# A helical minibinder against bacterial 3-phosphoglycerate dehydrogenase

The target was a bacterial 3-phosphoglycerate dehydrogenase, an enzyme of serine biosynthesis. The site brought together its C-terminal tail, a short helix and several loops. Every outcome here is a prediction, drawn from computed structures of the complex rather than from measurements.

Target sequence: MKILICDKLDSFAIQELNKMGTCIDISSEENKSEILLEQIPDADLVFIRSATSIDKEVIDAGVNLKIIARCGVGLDNVDIIEATKRGIHVTNSPEANIISVAELTVGLIIAGARNLIQGNNSLKQKKWDRSALTGIELYEKTLGFVGFGRVARLVASRMQSFGMKIVFFDPYIDESTQNETKMELDELLQKSDVVSLHVVKNKETINLISKEKLSLMKQDAIIINTSRGGVVDESEVLRLVDNGKLFSAALDVYEQEPPEYTKQLTESDSITLPHLGASTREAQLKAGSDTVQNVVSILNGDFSSSVNAVDF

Starting binder, 67 residues: STSEFYNGMTIEEKMEFLSGKFVFYDDEYYVAIGKGSSPEVIEFYRERVEKVREMYLAAKEEKERLQ

This is the structural model for those sequences.
């Protein structure tokens, strides 16, 4: 079996791939696009991250190609349509970042409650505005989750150690495992001191936290979105922080990425990050190891991790 | 072999597998719209959402007939 490695993988992933076949690593080559086209005709497997595209030209040349393995979540750099037409499985690592996203979410809750970003910036402006930066204590406050999947559960576990009360809204999850209370969305918004969004993006979740839903939130509430852009009215969140209805907000994701750099966005006291949820060394390592495991499973006839198995 | 994999599942395993694919394709569909992906990519995911929904409903009906 010939294995083409187009982007750098960790040594453990390469060690496992060497047990499966002959690895050809082109990740350090300056003429990578040309070498990819030269090497792909004989390849059975190709491994990429974000820097390499597997487009129609590559797929057409890949006459022996069985699996395209994307070490990460995003699939924009893979021509899924052509791969599917050619009977080539595509697999990725959709859960590689869940710990990293949970940790960032915990950090954003604290940073929003204690004005960490604004406080740090104020000294760089030669200011000592302690009274203007008075925060809120999280102890015995209510943390409401909109969506209660794996990331949300990790955040909940960690924030319970801060003494927070956990409530959640999820139309598909009924069970509580750690003294969490299920609520309807409107009640959750009315009772929560901090609201954290953890939903997938679909017809039901686009603008789920609308302008009208945001109006239900408590005076001085905090809202955090590390899930998907467009699930909350982002412009209204920024407006509500600016007028003092919301104490703070944190956005790591946006309906358009990158967002339009309006005055509202660039001058907001809200915490706004450039989609950093998966940006850790550990998530990148897990993306590699998870994807290798998914390839092994597909080769052994377990197609659960194949993005496009339903088409074959 | 993908047919063998799917047909070898219990009805409950099929429904769980299809639910996971539905959630995945539905998310990718709306993400593709938000990124301004090509109409062909958007339609690719939309078609799979519907295909998996139909497969799920067929499995659910079979489960109900056996009960």
């Amino acid at each position: 079996m010939k294995i083409l490695i187009c982007d750098k993988l960790d040594s453990f992933a390469i060690q496992e791939l060497n047990k499966m076949g002959t690895c050809i690593d082109i990740s350090s080559e300056e003429n990578k696009s040309e070498i990819l086209l030269e090497q792909i005709p004989d390849a059975d497997l190709v491994f990429i991250r974000s820097a390499t595209s597997i487009d129609k030209e590559v797929i057409d040349a890949g006459v022996n190609l069985k699996i395209i393995a994307r070490c990460g979540v995003g699939l924009d750099n893979v021509d899924i349509i052509e791969a599917t037409k050619r009977g080539i499985h595509v697999t990725n690592s959709p859960e590689a970042n869940i710990i990293s996203v949970a940790e960032l979410t915990v950090g954003l809750i604290i940073a929003g409650a204690r004005n960490l970003i604004q406080g740090n910036n104020s000294l760089k402006q030669k200011k000592w505005d302690r009274s203007a930066l008075t925060g809120i204590e999280l102890y015995e406050k209510t943390l409401g989750f909109v969506g209660f999947g794996r990331v949300a559960r990790l955040v909940a576990s960690r924030m319970q150690s801060f003494g927070m009360k956990i409530v959640f809204f999820d139309p598909y999850i009924d069970e509580s495992t750690q003294n969490e209370t299920k609520m309807e969305l409107d009640e959750l918004l009315q009772k929560s001191d901090v609201v954290s969004l953890h939903v997938v993006k679909n017809k039901e979740t686009i603008n789920l936290i609308s302008k009208e839903k945001l109006s239900l939130m408590k005076q001085d509430a905090i809202i955090i979105n590390t899930s998907r852009g467009g699930v909350v009215d982002e412009s209204e969140v920024l407006r509500l922080v600016d007028n003092g209805k919301l104490f703070s907000a944190a956005l790591d994701v946006y309906e358009q990425e990158p967002p339009e750099y309006t005055k509202q966005l660039t001058e907001s006291d809200s915490i706004t990050l450039p989609h950093l949820g998966a940006s850790t060394r550990e998530a990148q390592l897990k993306a590699g190891s998870d994807t290798v495991q998914n390839v092994v499973s597909i080769l052994n006839g377990d197609f659960s991790s194949s993005v496009n198995a339903v088409d074959f | 072999s993908t047919s063998e994999f799917y047909n070898g599942m219990t009805i409950e395993e099929k429904m769980e597998f299809l639910s996971g694919k539905f959630v995945f394709y539905d998310d990718e569909y709306y993400v593709a719209i938000g990124k301004g992906s090509s109409p062909e990519v958007i339609e690719f995911y939309r078609e799979r959402v519907e295909k998996v929904r139909e497969m799920y409903l067929a499995a659910k009906e079979e489960k109900e007939r056996l009960q």

A script introduced the mutations into the binder. Each mutant was built from, and compared with, the best design so far, the incumbent.

## The long second helix

The first mutant changed phenylalanine 24 to tyrosine and tyrosine 30 to asparagine, and it ranked lower. Tyr24 stayed against the target's Val307, adding contact with Pro94 and a hydrogen bond to Asn92. Tyr30, however, had lain across the target's Lys201, Asn202, Lys203 and Ile206, and the shorter asparagine retained only Asn202. That loss probably outweighed the new bond.

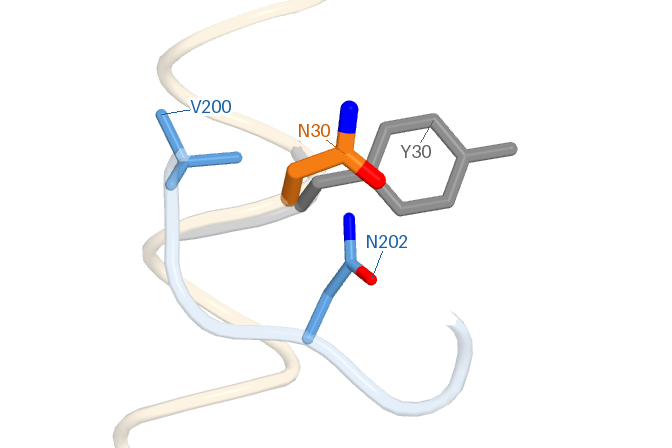
Tyrosine 30 to asparagine near target Val200 and Asn202, with the old binder overlaid on the new pose, the old side chain gray, the new one orange and target residues blue. Each close-up shows one of several predicted models, with close polar atoms joined by dashes; the description keeps to bonds found in a majority of the models.

## The third helix and the N-terminus

With glutamate 40 to tyrosine and arginine 48 to glutamine, the modelled interaction became much weaker. Glu40 had only grazed the target's Ile81, whereas tyrosine rested against it and hydrogen-bonded to Lys85. But neutral Gln48 could not replace the salt bridge from Arg48 to the target's Asp311. The binder shifted, losing hydrogen bonds from its Lys21 and Tyr25 to the tail backbone, which suggests that the bridge had helped position it.

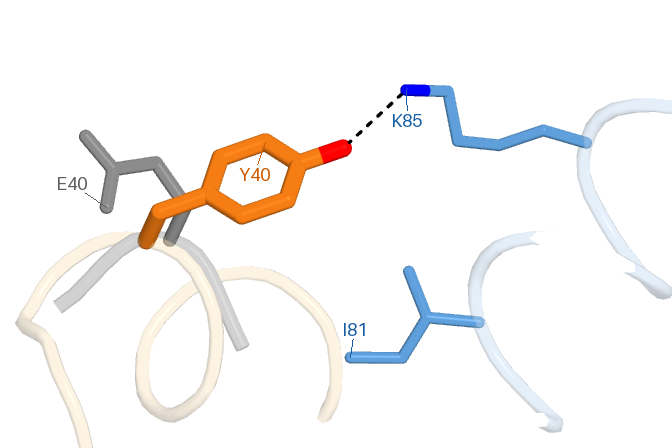
Glutamate 40 to tyrosine beside target Ile81 and Lys85, with the old binder overlaid on the new pose.

A mutant combining threonine 2 to asparagine with phenylalanine 44 to glutamine ranked far lower. Thr2 had touched the target's Phe303 and Phe312, and Phe44 had covered its Ile80, Ile81 and Thr84. Polar amides plausibly suited these largely hydrophobic patches poorly, but no reliable pose emerged to distinguish their effects.

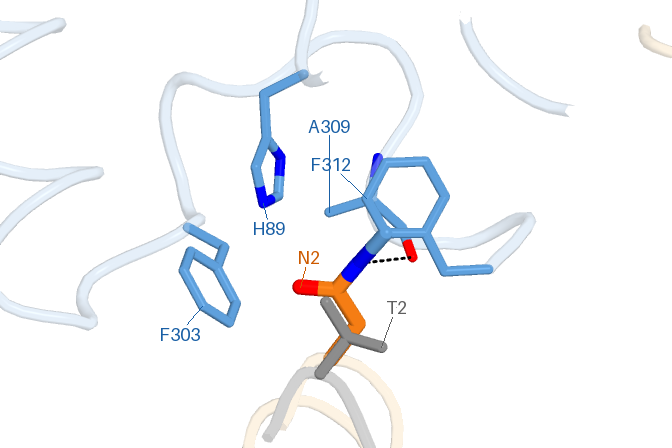
Threonine 2 to asparagine, with target His89, Phe303, Ala309 and Phe312.

Changing phenylalanine 44 to tryptophan alone made the modelled interaction stronger. The indole preserved all three contacts with the target helix and also reached Asn308 in the tail, so the gain probably came from a broader ring spanning both surfaces. This mutant became the incumbent.

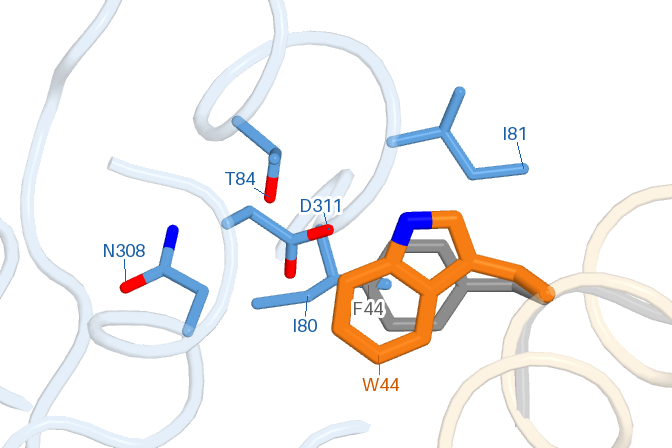
Phenylalanine 44 to tryptophan among target Ile80, Ile81, Thr84, Asn308 and Asp311.

Threonine 2 to alanine, together with glycine 34 to serine, ranked higher. Ala2 gave up threonine's hydrogen bond to the backbone of the target's Phe312 but kept both phenylalanine contacts and added Ala309. Ser34 hydrogen-bonded to the target's Lys201, where glycine had made no lasting contact. Either could have supplied the gain, and both were carried forward alongside Trp44.

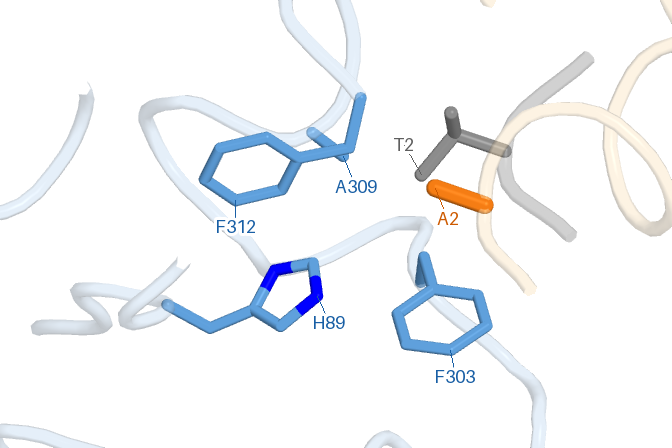
Threonine 2 to alanine near target His89, Phe303, Ala309 and Phe312.

## Along the target's tail and the Lys201 loop

The modelled interaction weakened greatly on changing arginine 48 to tyrosine and lysine 51 to glutamate. The original residues had formed a salt bridge with the target's Asp311 and a hydrogen bond to its Val310 backbone, respectively. The mutant could not be placed with confidence. Removing two positive charges and adding a negative one near an aspartate was a likely cause.

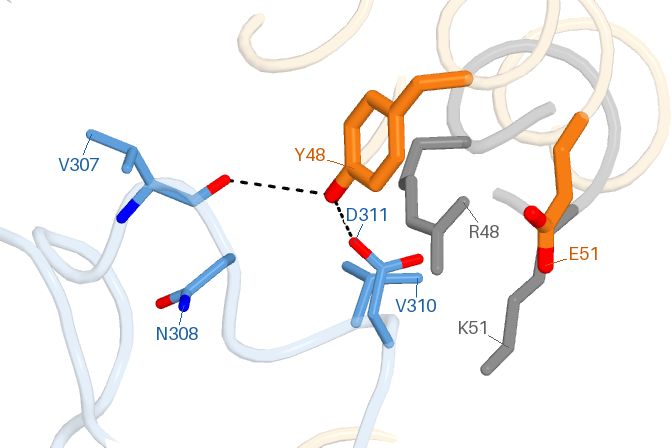
Arginine 48 to tyrosine and lysine 51 to glutamate, with target Val307, Asn308, Val310 and Asp311.

Phenylalanine 5 to valine, paired with tyrosine 30 to alanine, ranked far below the incumbent. Phe5 had touched the target's Asp302 and Phe303, but valine reached only the latter. Ala30 exchanged contacts along the target's Lys201 to Lys203 for contact with Val200. Both mutations removed a broad ring, probably leaving too little surface against the target.

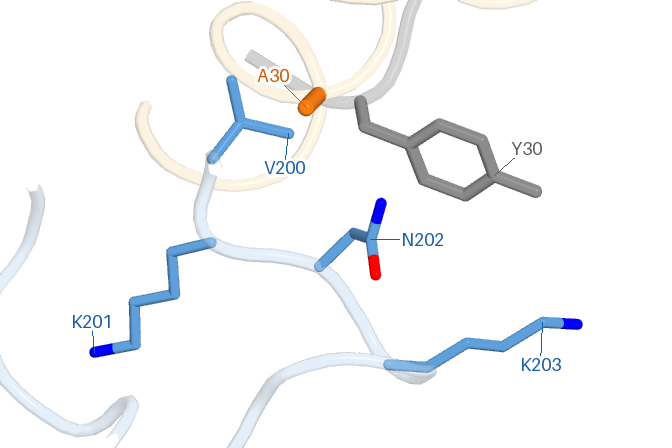
Tyrosine 30 to alanine beside target Val200, Lys201, Asn202 and Lys203.

Changing tyrosine 25 to asparagine and lysine 51 to glutamate left the modelled interaction much weaker. Tyr25 had packed against the target's Val307 and Val310 while hydrogen-bonding to the Val307 backbone. Asparagine did neither, and Glu51 lost lysine's bond to the Val310 backbone. The binder's Asp27 also lost its salt bridge to the target's Arg228. New contacts between the third helix and the target's Ile81 and Lys85 apparently could not make up for a looser hold on the tail.

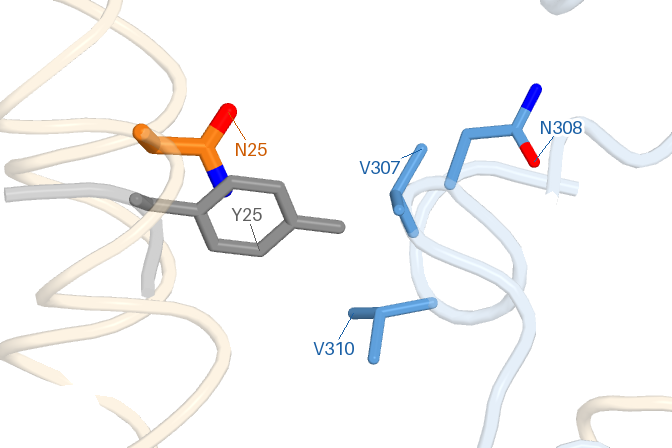
Tyrosine 25 to asparagine near target Val307, Asn308 and Val310.

## The first helix and its partners on the second

The mutant with alanine 2 to threonine and serine 3 to leucine ranked lower. Thr2 recovered its bond to the target's Phe312 backbone but gave up Ala309, and Leu3 lost even serine's glancing contact with Phe312. Farther away, binder Asp27 lost its bridge to target Arg228, and binder Ser34 its bond to target Lys201. Restoring one hydrogen bond was not enough, though neither mutation could be singled out.

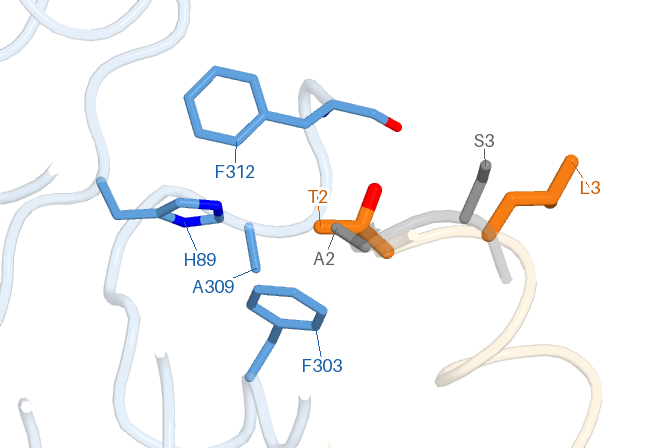
Alanine 2 to threonine and serine 3 to leucine, with target His89, Phe303, Ala309 and Phe312.

Serine 3 to glutamate with serine 34 to aspartate gave a weaker modelled interaction. Position 3 still only brushed the target's Phe312, while Asp34 replaced the hydrogen bond to the target's Lys201 with a salt bridge. Binder Phe17 lost contact with target Val310, and binder Phe24 gained target Pro94. These contacts did not clearly explain the decline.

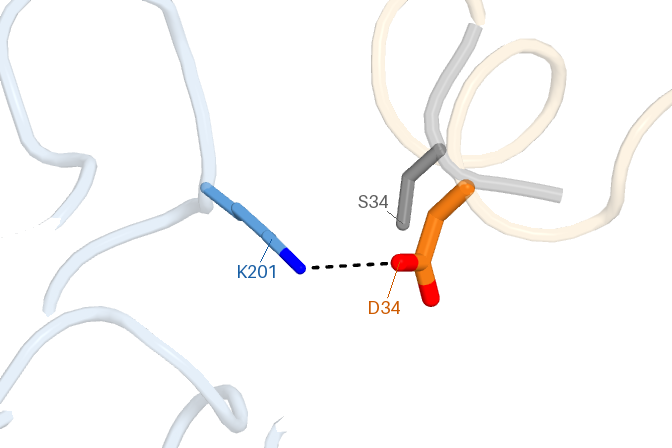
Serine 34 to aspartate beside target Lys201.

Phenylalanine 5 to methionine and lysine 21 to arginine together ranked below the incumbent. Met5 kept the contacts with the target's Asp302 and Phe303. Lys21 had hydrogen-bonded to the backbone of the target's Ser304 and Ser306, but arginine only skimmed that stretch. Despite the conserved charge, its flat guanidinium may have fitted the backbone oxygens less well than lysine's compact amino group.

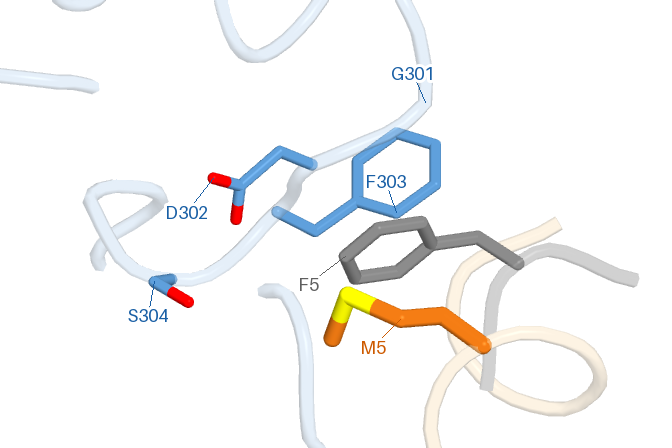
Phenylalanine 5 to methionine near target Gly301, Asp302, Phe303 and Ser304.

Serine 3 to lysine left the ranking essentially unchanged, and the incumbent stayed. Lysine, like serine, hardly met the target's Phe312, consistent with a peripheral position. Binder Lys35 gained packing against target Asp76, while the Ser34 bond to target Lys201 disappeared without evident net cost.

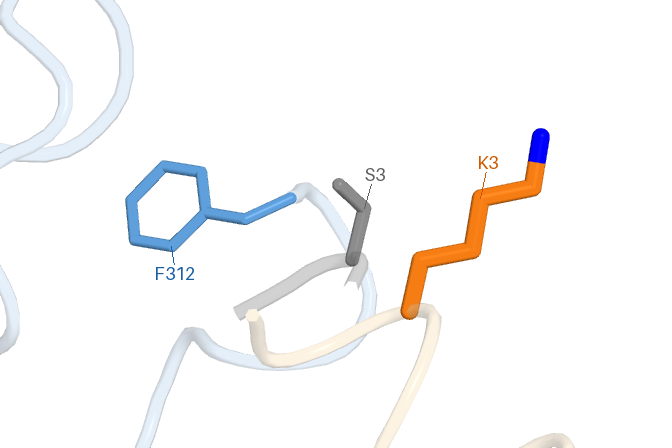
Serine 3 to lysine near target Phe312.

With alanine 2 to tyrosine and aspartate 26 to glutamate, the modelled interaction grew stronger. Tyr2 retained the target's Phe303, Ala309 and Phe312 and added Val310, plausibly covering more of this hydrophobic patch. The longer Glu26 reached the target's Asn202, which Asp26 had not steadily touched in the incumbent. The Ser34 bond to target Lys201 was again absent. Both mutations entered the new incumbent, their separate contributions unknown.

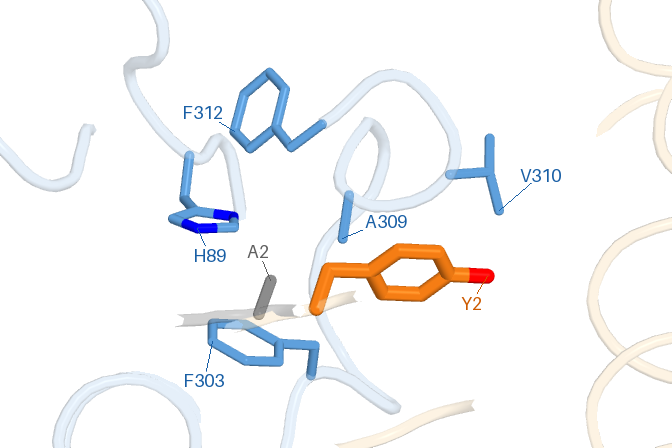
Alanine 2 to tyrosine among target His89, Phe303, Ala309, Val310 and Phe312.

Phenylalanine 5 to leucine, combined with phenylalanine 17 to proline, ranked far lower. Leu5 kept the target's Asp302 and Phe303 but lost Ser304. Pro17 lost the ring's contacts with the target's Ser304 and Val310 and, lacking a backbone amide hydrogen, may also have distorted the second helix. Binder Tyr2 no longer touched target Phe312.

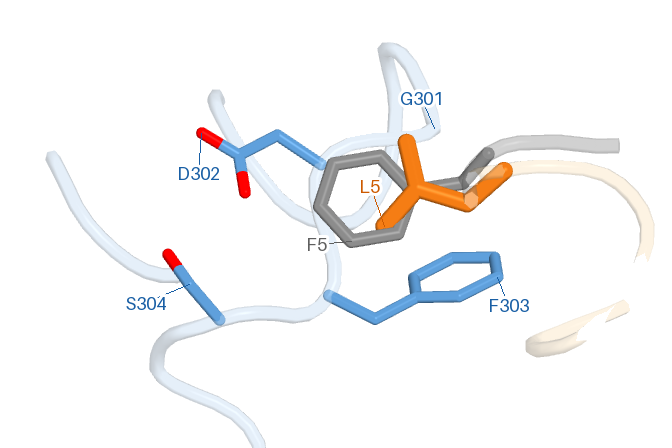
Phenylalanine 5 to leucine near target Gly301, Asp302, Phe303 and Ser304.

## The whole interface

The best design ranked far above the start and had a confidently predicted interface. It carried threonine 2 to tyrosine (by way of alanine), aspartate 26 to glutamate, glycine 34 to serine and phenylalanine 44 to tryptophan. In its final model, Ser34 bonded to the backbone of the target's Glu255.

Final binder: SYSEFYNGMTIEEKMEFLSGKFVFYEDEYYVAISKGSSPEVIEWYRERVEKVREMYLAAKEEKERLQ

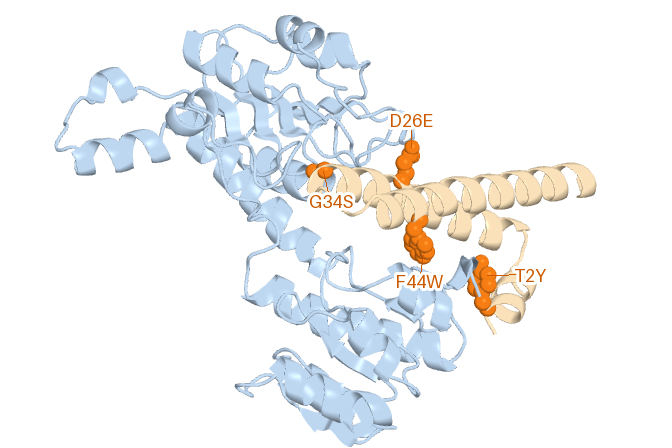
The final complex, with the target pale blue, the binder pale orange and the side chains that differ from the start as orange spheres.

The predictions favored a binder that covered the target's tail with aromatic side chains at positions 2, 5, 17, 24 and 25, and laid Tyr30 along the Lys201 loop. Tryptophan at 44, spanning the target's Ile80 helix and Asn308, was the only improvement isolated by a single mutation. Among polar contacts, the models favored Lys21 against the tail backbone, positive residues at 48 and 51 near target Asp311, and Asp27 opposite target Arg228. Glutamate at 26 and serine at 34 accompanied gains, while position 3 tolerated lysine.

On the evidence of paired mutations, the predictions argued against shrinking the interface aromatics, removing positive charge near Asp311, exchanging Lys21 for arginine or putting proline in the second helix. They favored extending the packing while preserving the existing anchors, since a new hydrogen bond or salt bridge did not reliably bring a higher rank.